The target is isopentenyl-diphosphate Delta-isomerase from Brevibacterium linens.

Target sequence: MEMVVLVDHAGDPIGVQSKADVHGQSTPRHLAFSCHVVDEQGRLLVTRRALKKRTWPGVWTNSFCGHPAPGETLEDAVSRRAEFELGLSIDHITCAIPNFSYVARDASGIEENEHCPVFIARAVSSLTPNPAEVAEAQWTSSSELKSAIDAAPWAFSPWLVEHFTELQPLIAEHIVEAEDDD

Starting minibinder sequence: MKFYKEDATFEEAIEAIEELIEKLEEGEEIEEYVLMMGPDPLKDDEYIEVNFRQRNGKYFLELEGGEFSFDGKLTKEEVIEKLKEFLEEVKKLQ

This is the structural model for those sequences.
């Protein structure tokens, strides 16, 4: 029914597998994305995962994540999940870190193993968080988020902790480029 | 129109899905819909979710129940058909 894209070490598609079956003790590497949403003031949207999420329930993380369907572009998947998780329209969807991958295990013992490009996108509407996906949402500055991650990394998702230092300067570039395109 | 029911019983969930299909067929505009059955989706094999957001005639839909799983962007007609397929499958859980 719902399928995820399996990938090799280089992040290239090699097959598909049911999303319900893919996560376990030893999870095959599959394609995902993470997205950071910025507003016109340069703030980042951080979200707390809903308490019913299967992995990392209740954990603070970047704006949203997801999996592309087989044949769906990453940009289309990012746009689709912004609408579903946050009721949010976005533009200037940019793949800032195309080669990020991670392996992590949550407190319940479920492993994630993802090739997970990191996107930045600009909010162009207000948001209405979907309570099945998002427990809380907060706009914060890039510098305050970095300080919070450094002070208490265990309070955030492991993929956010791992990628944010590289992402942070790219946020500033994205804001300038989005304004120039307007 | 918005609908939120996160603590449905099985019977309430089935009735809600049937009513949702009827409302969509009658042309009602539903912007947000969240229907959930199950106390803990990580620990309960009896779980039903119907969850969508609608914007400009497009439905951003997630369905979970039994072995049925769907996540995608659909037209209204496609949502109605997907919901009928889903209803048939989740009725088997009882």
């Amino acid at each position: 029914m719902e399928m995820v894209v399996l990938v090799d070490h280089a992040g290239d598609p090699i097959g598909v597998q049911s999303k319900a079956d893919v996560h376990g003790q030893s999870t095959p590497r599959h394609l995902a994305f993470s997205c950071h949403v910025v507003d016109e003031q340069g703030r980042l949207l951080v979200t707390r995962r809903a308490l019913k999420k299967r992995t990392w329930p209740g954990v603070w993380t970047n704006s949203f994540c997801g999996h592309p369907a087989p044949g769906e572009t990453l940009e289309d998947a990012v746009s689709r999940r912004a609408e579903f998780e946050l009721g949010l329209s976005i533009d200037h969807i940019t793949c800032a870190i195309p080669n990020f991958s991670y392996v992590a295990r949550d407190a319940s013992g479920i492993e994630e193993n993802e090739h997970c490009p990191v996107f930045i996108a600009r909010a162009v509407s207000s948001l209405t968080p979907n309570p099945a996906e998002v427990a809380e949402a907060q706009w914060t500055s890039s510098s305050e988020l970095k300080s919070a991650i450094d002070a208490a990394p265990w309070a955030f998702s492991p993929w956010l902790v791992e990628h944010f230092t590289e992402l942070q300067p790219l946020i500033a570039e994205h804001i300038v480029e989005a304004e120039d395109d307007d | 129109m918005k609908f939120y029911k996160e603590d449905a019983t099985f019977e309430e969930a089935i009735e809600a899905i049937e009513e949702l299909i009827e409302k969509l067929e009658e042309g009602e505009e539903i912007e947000e819909y969240v229907l959930m059955m199950g106390p803990d989706p990580l620990k309960d094999d009896e779980y039903i979710e119907v969850n969508f957001r609608q914007r400009n005639g497009k439905y951003f839909l997630e369905l979970e129940g039994g072995e049925f799983s769907f996540d995608g962007k659909l037209t209204k007609e496609e949502v109605i058909e997907k919901l009928k397929e889903f209803l048939e499958e989740v009725k088997k859980l009882q």

All structures and binding effects here are computed, not measured.

## Step 1: R53K

The R53K variant is predicted to bind far less tightly than the starting design, which remains the current lead. In strand 3, binder R53 hydrogen-bonds to the backbone of target T128 and P129 and rests against N130. With lysine, the complex cannot be modelled reliably. Both residues are positive, so arginine's reach and broad hydrogen-bonding group probably matter beyond its charge.

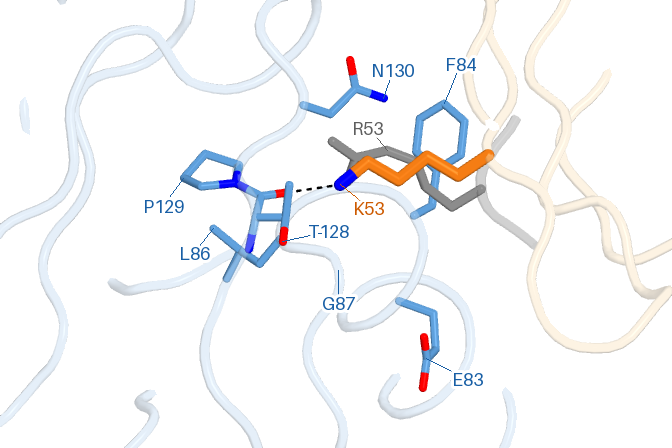
R53K near target T128, P129 and N130, with the old side chain gray, the new one orange and target residues blue. Here and below, any dashes link polar atoms that lie close in one sampled model; the text follows the consensus of the predictions, so the two can differ.

## Step 2: E6D and L42R

With the loop swaps E6D and L42R, the binder is predicted to hold the target more firmly, and both are carried forward. Binder E6 only grazes the target, whereas D6 lies against target K52 and makes a backbone hydrogen bond to it. L42 has no stable partner, but R42 reaches target R54, P57 and S108. Fuller loop contact plausibly explains the gain, though neither swap is tested alone.

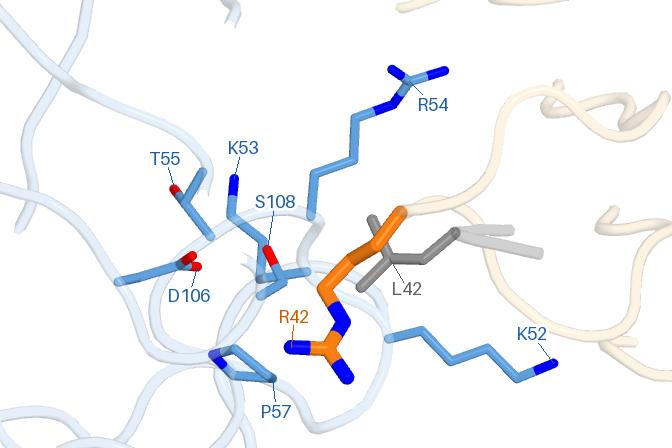
L42R beside target R54, P57 and S108.

## Step 3: E49W and R55M

E49W with R55M amounts to a large downgrade in predicted binding, and the pair is dropped. In strand 3, W49 removes a negative charge near target E133 and meets target K52 and A132. M55 stays against target E83 but gives up arginine's salt bridge to it and hydrogen bond to the target G87 backbone. Binder P41 and R42 also lose contacts. The cost could come from tryptophan's bulk, the missing polar bonds, or both.

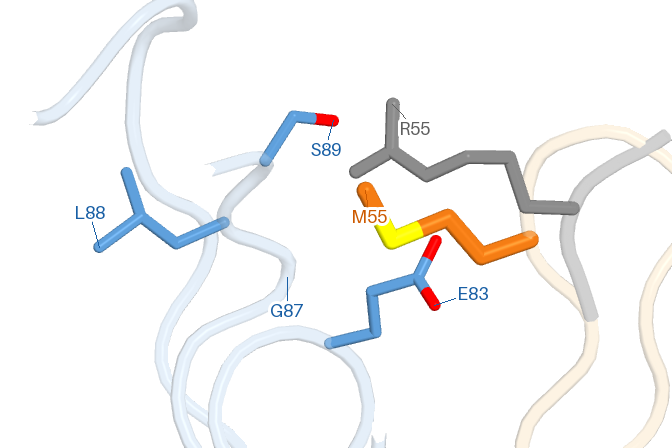
R55M near target E83 and G87.

## Step 4: E32L

The E32L variant is expected to bind more tightly and becomes the current lead. In strand 2, a glutamate that only brushes target T128 gives way to a leucine against target P131, whose nonpolar ring likely suits it better. Elsewhere, binder M36 gains contact with target A132, and binder R53 adds hydrogen bonds to the backbone of target E83 and F84.

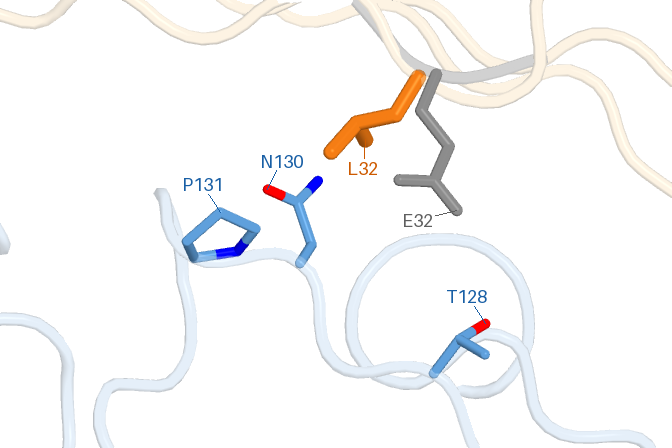
E32L beside target T128, N130 and P131.

## Step 5: N51I

With N51I, the modelled binder holds the target less firmly, so asparagine stays. Either side chain at this strand 3 position touches target F84. Isoleucine adds contact with target A132 but cannot keep the hydrogen bond to target N130, which suggests that the bond is worth more than the extra packing.

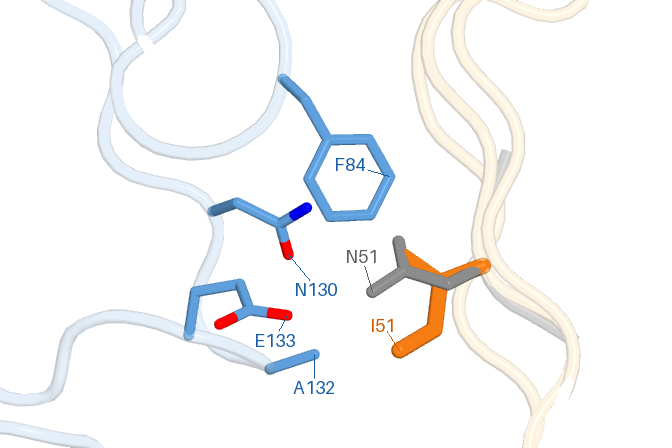
N51I among target F84, N130 and A132.

## Step 6: R55F

R55F is roughly neutral for predicted binding, and the current lead is unchanged. In strand 3, it removes a salt bridge with target E83 and hydrogen bonds to target G87, S89 and S125. The ring instead lies across target E83, G87 and L88, while binder K58 pairs with E83 and binder N56 bonds to S89. These neighbours appear to take over part of arginine's polar role.

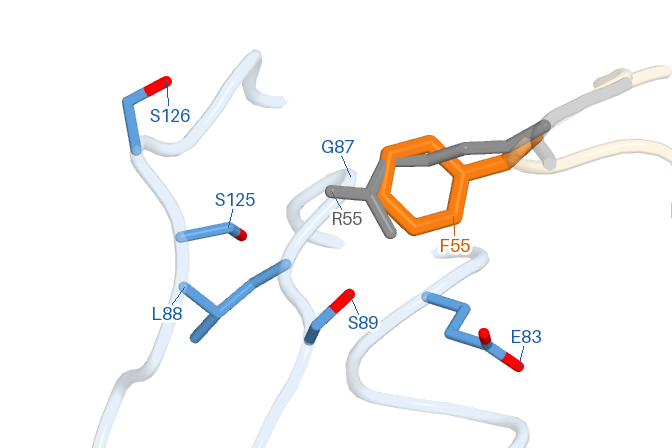
R55F near target E83, G87, L88 and S89.

## Step 7: E62M

The E62M variant is predicted to bind about as well as the current lead and is not kept. In strand 4, binder E62 forms a salt bridge with target R81 but also sits near the negative target residues E2 and E133. Methionine retains only the contact with target F84, so the lost attraction and relieved repulsion may cancel.

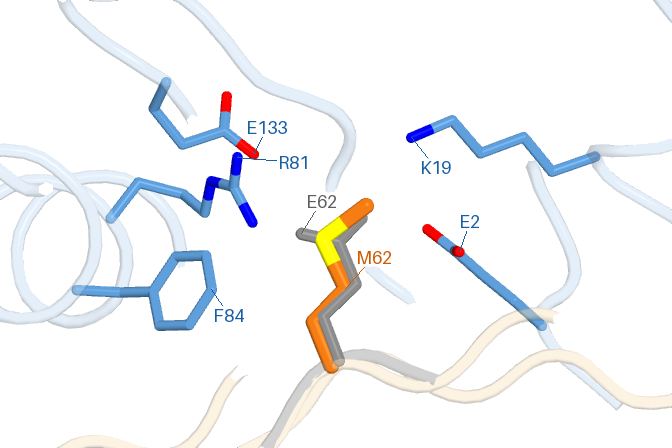
E62M among target E2, R81, F84 and E133.

## Step 8: R53N, R55Y and E67V

With R53N, R55Y and E67V, the computed hold on the target is far weaker, and all are discarded. No reliable placement emerges, so the new contacts are unknown. In the current lead, both strand 3 arginines hydrogen-bond to the target backbone, while loop residue E67 hardly reaches target M1. Step 1 makes the loss of R53 a likely contributor, but it is not isolated here.

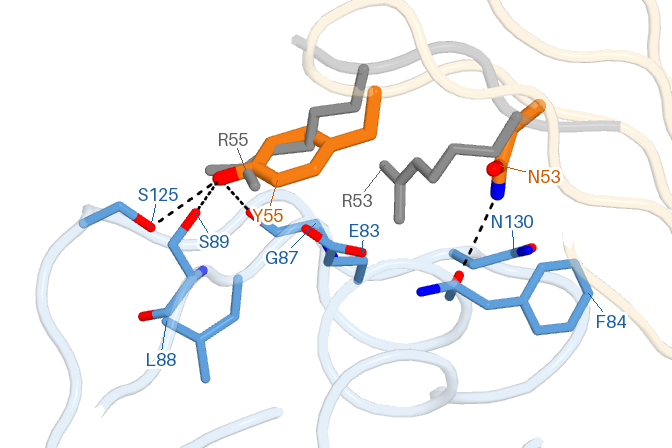
R55Y and R53N with target E83, F84, G87 and N130.

## Step 9: R53H, E62W and S69W

Together, R53H, E62W and S69W are a large predicted downgrade and are set aside. H53 touches target E83, F84, G87 and T128 without reproducing arginine's hydrogen bonds. W62 meets target E2 and F84 but loses the salt bridge to R81. In strand 5, W69 trades a backbone hydrogen bond with target E2 for packing against target M1 and E2. Aromatic contact seems a poor substitute for this set of polar bonds.

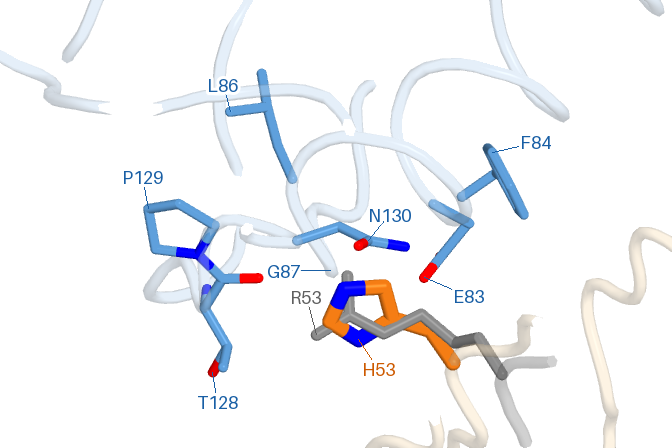
R53H near target E83, F84, G87 and T128.

## Step 10: L32S, F60R and F70Y

The variant with L32S, F60R and F70Y is expected to bind far less tightly, so the current lead stands. Its bound arrangement is uncertain. The swaps remove the leucine on target P131 and the strand 4 ring on target R80, E83 and F84, while F70 in strand 5 only skims target E2. Making those nonpolar contact residues polar is a plausible cause, though the individual effects are unresolved.

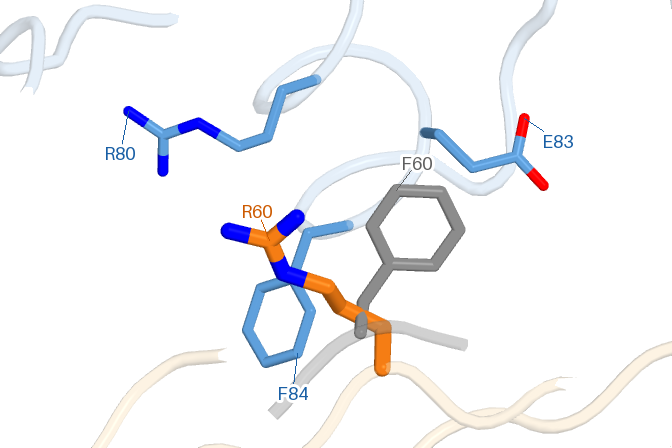
F60R beside target R80, E83 and F84.

## Step 11: Y4I

With Y4I, the binder is predicted to hold the target less firmly, and tyrosine is retained. Both side chains reach target P131 from strand 1, so the contacts do not explain the difference. A flat aromatic ring may simply fit proline better.

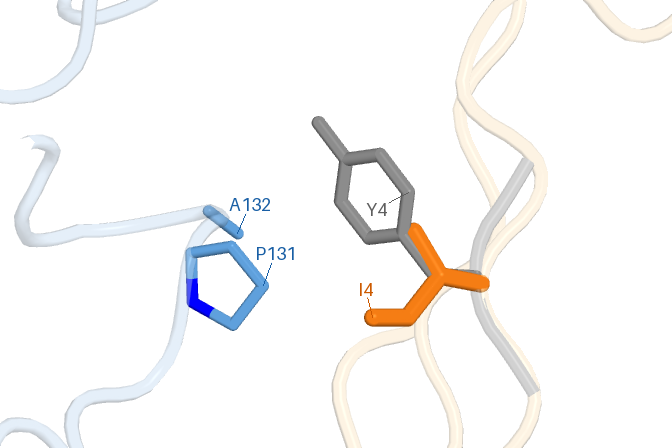
Y4I beside target P131 and A132.

## Step 12: E49S, R55P and E67K

The combination of E49S, R55P and E67K is a large downgrade in computed binding and is dropped. S49 has no lasting target contact, and K67 remains peripheral. P55 loses arginine's polar network and scarcely meets target E83. Unlike phenylalanine, proline offers little packing in exchange and may distort strand 3, although the other swaps could contribute.

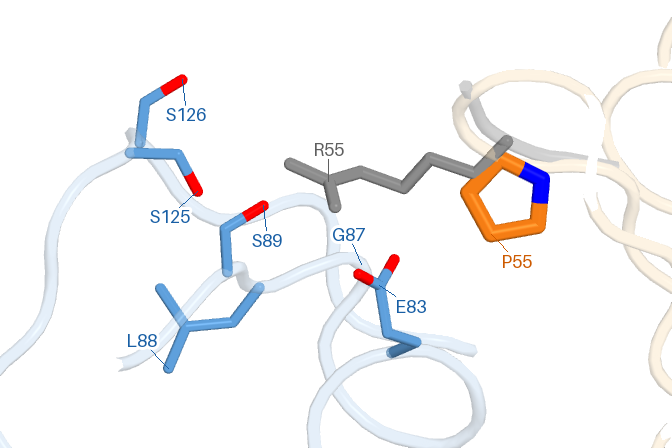
R55P near target E83, G87, L88 and S89.

## Step 13: E49K and R53M

The variant with E49K and R53M is predicted to bind far less tightly and is not kept. K49 turns repulsion from target E133 into a salt bridge but approaches the positive target K53. Binder M53 still touches target F84, yet loses the hydrogen bonds to target E83, F84 and T128. The result again fits a need for arginine, while K49's own effect is unknown.

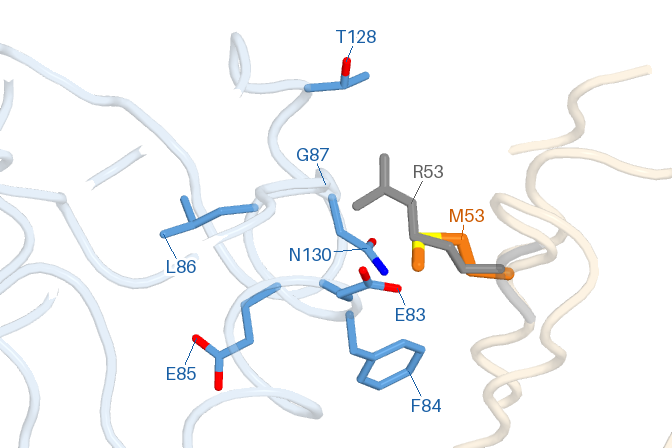
R53M near target E83, F84 and T128.

## Step 14: M36Q, R55F and E62L

With M36Q, R55F and E62L, the modelled binder holds the target more firmly and becomes the current lead. In strand 2, Q36 keeps methionine's contacts with target K52 and A132. F55 again covers target E83, G87 and L88, with binder N56 and K58 supplying polar bonds. L62 stays on target F84, shedding both the salt bridge and the repulsions of glutamate. R55F alone and the related E62M are about neutral, so the gain may come from Q36, from leucine's shape or from the combination. The contacts do not settle which.

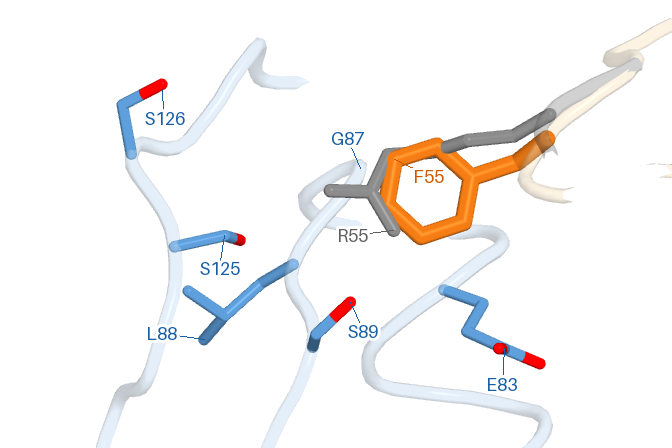
R55F beside target E83, G87, L88 and S89.

## Step 15: Y47F, R53A and D71A

Y47F, R53A and D71A together are a large predicted downgrade and are discarded. The variant has no dependable bound model. Loop residue Y47 makes only marginal contact with target K52, but A53 cannot supply arginine's bonds to the backbone of target F84 and T128. In strand 5, A71 removes a charge that attracts target R81 and repels target E2. Losing R53 is again a likely contributor.

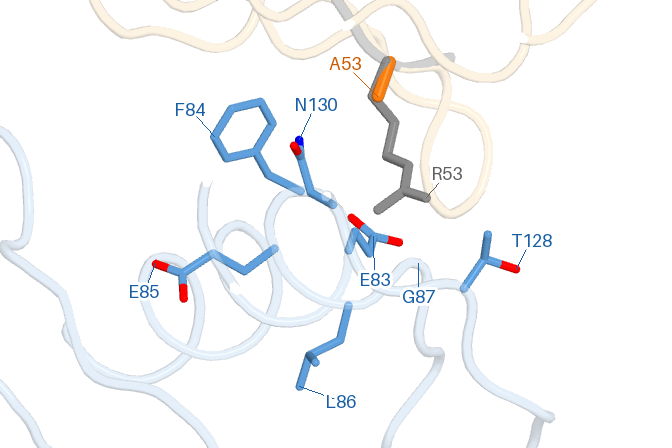
R53A, with the variant laid onto the earlier design's pose, near target F84 and T128.

## What the predictions favor

The best design comes from step 14. It carries E6D, E32L, M36Q, L42R, R55F and E62L and is predicted to bind far better than the start.

Final sequence: MKFYKDDATFEEAIEAIEELIEKLEEGEEIELYVLQMGPDPRKDDEYIEVNFRQFNGKYFLLLEGGEFSFDGKLTKEEVIEKLKEFLEEVKKLQ

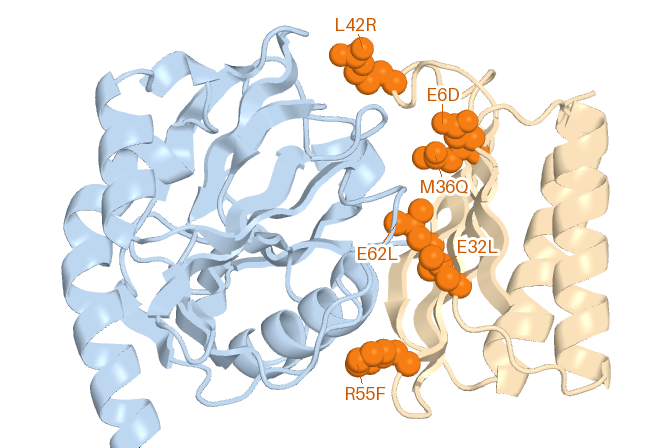
The final complex, with the target pale blue, the binder pale orange and side chains that differ from the start as orange spheres.

The predictions most consistently favor arginine at binder position 53, hydrogen-bonded to the target backbone. They also favor asparagine at 51 for target N130, and an aromatic residue at 4 with leucine at 32 around target P131.

Binder F60 and L62 provide nonpolar cover for target F84, although 62 also accepts glutamate or methionine. Position 55 takes arginine, or phenylalanine supported by N56 and K58. Binder D6, Q36 and R42 engage the target loop bearing K52 and R54, with support only from combined swaps.

The predictions argue against replacing R53, even with lysine, and against isoleucine at 4 or 51. Proline or methionine at 55, serine at 32 and arginine at 60 also warrant caution, though each appears only alongside other swaps.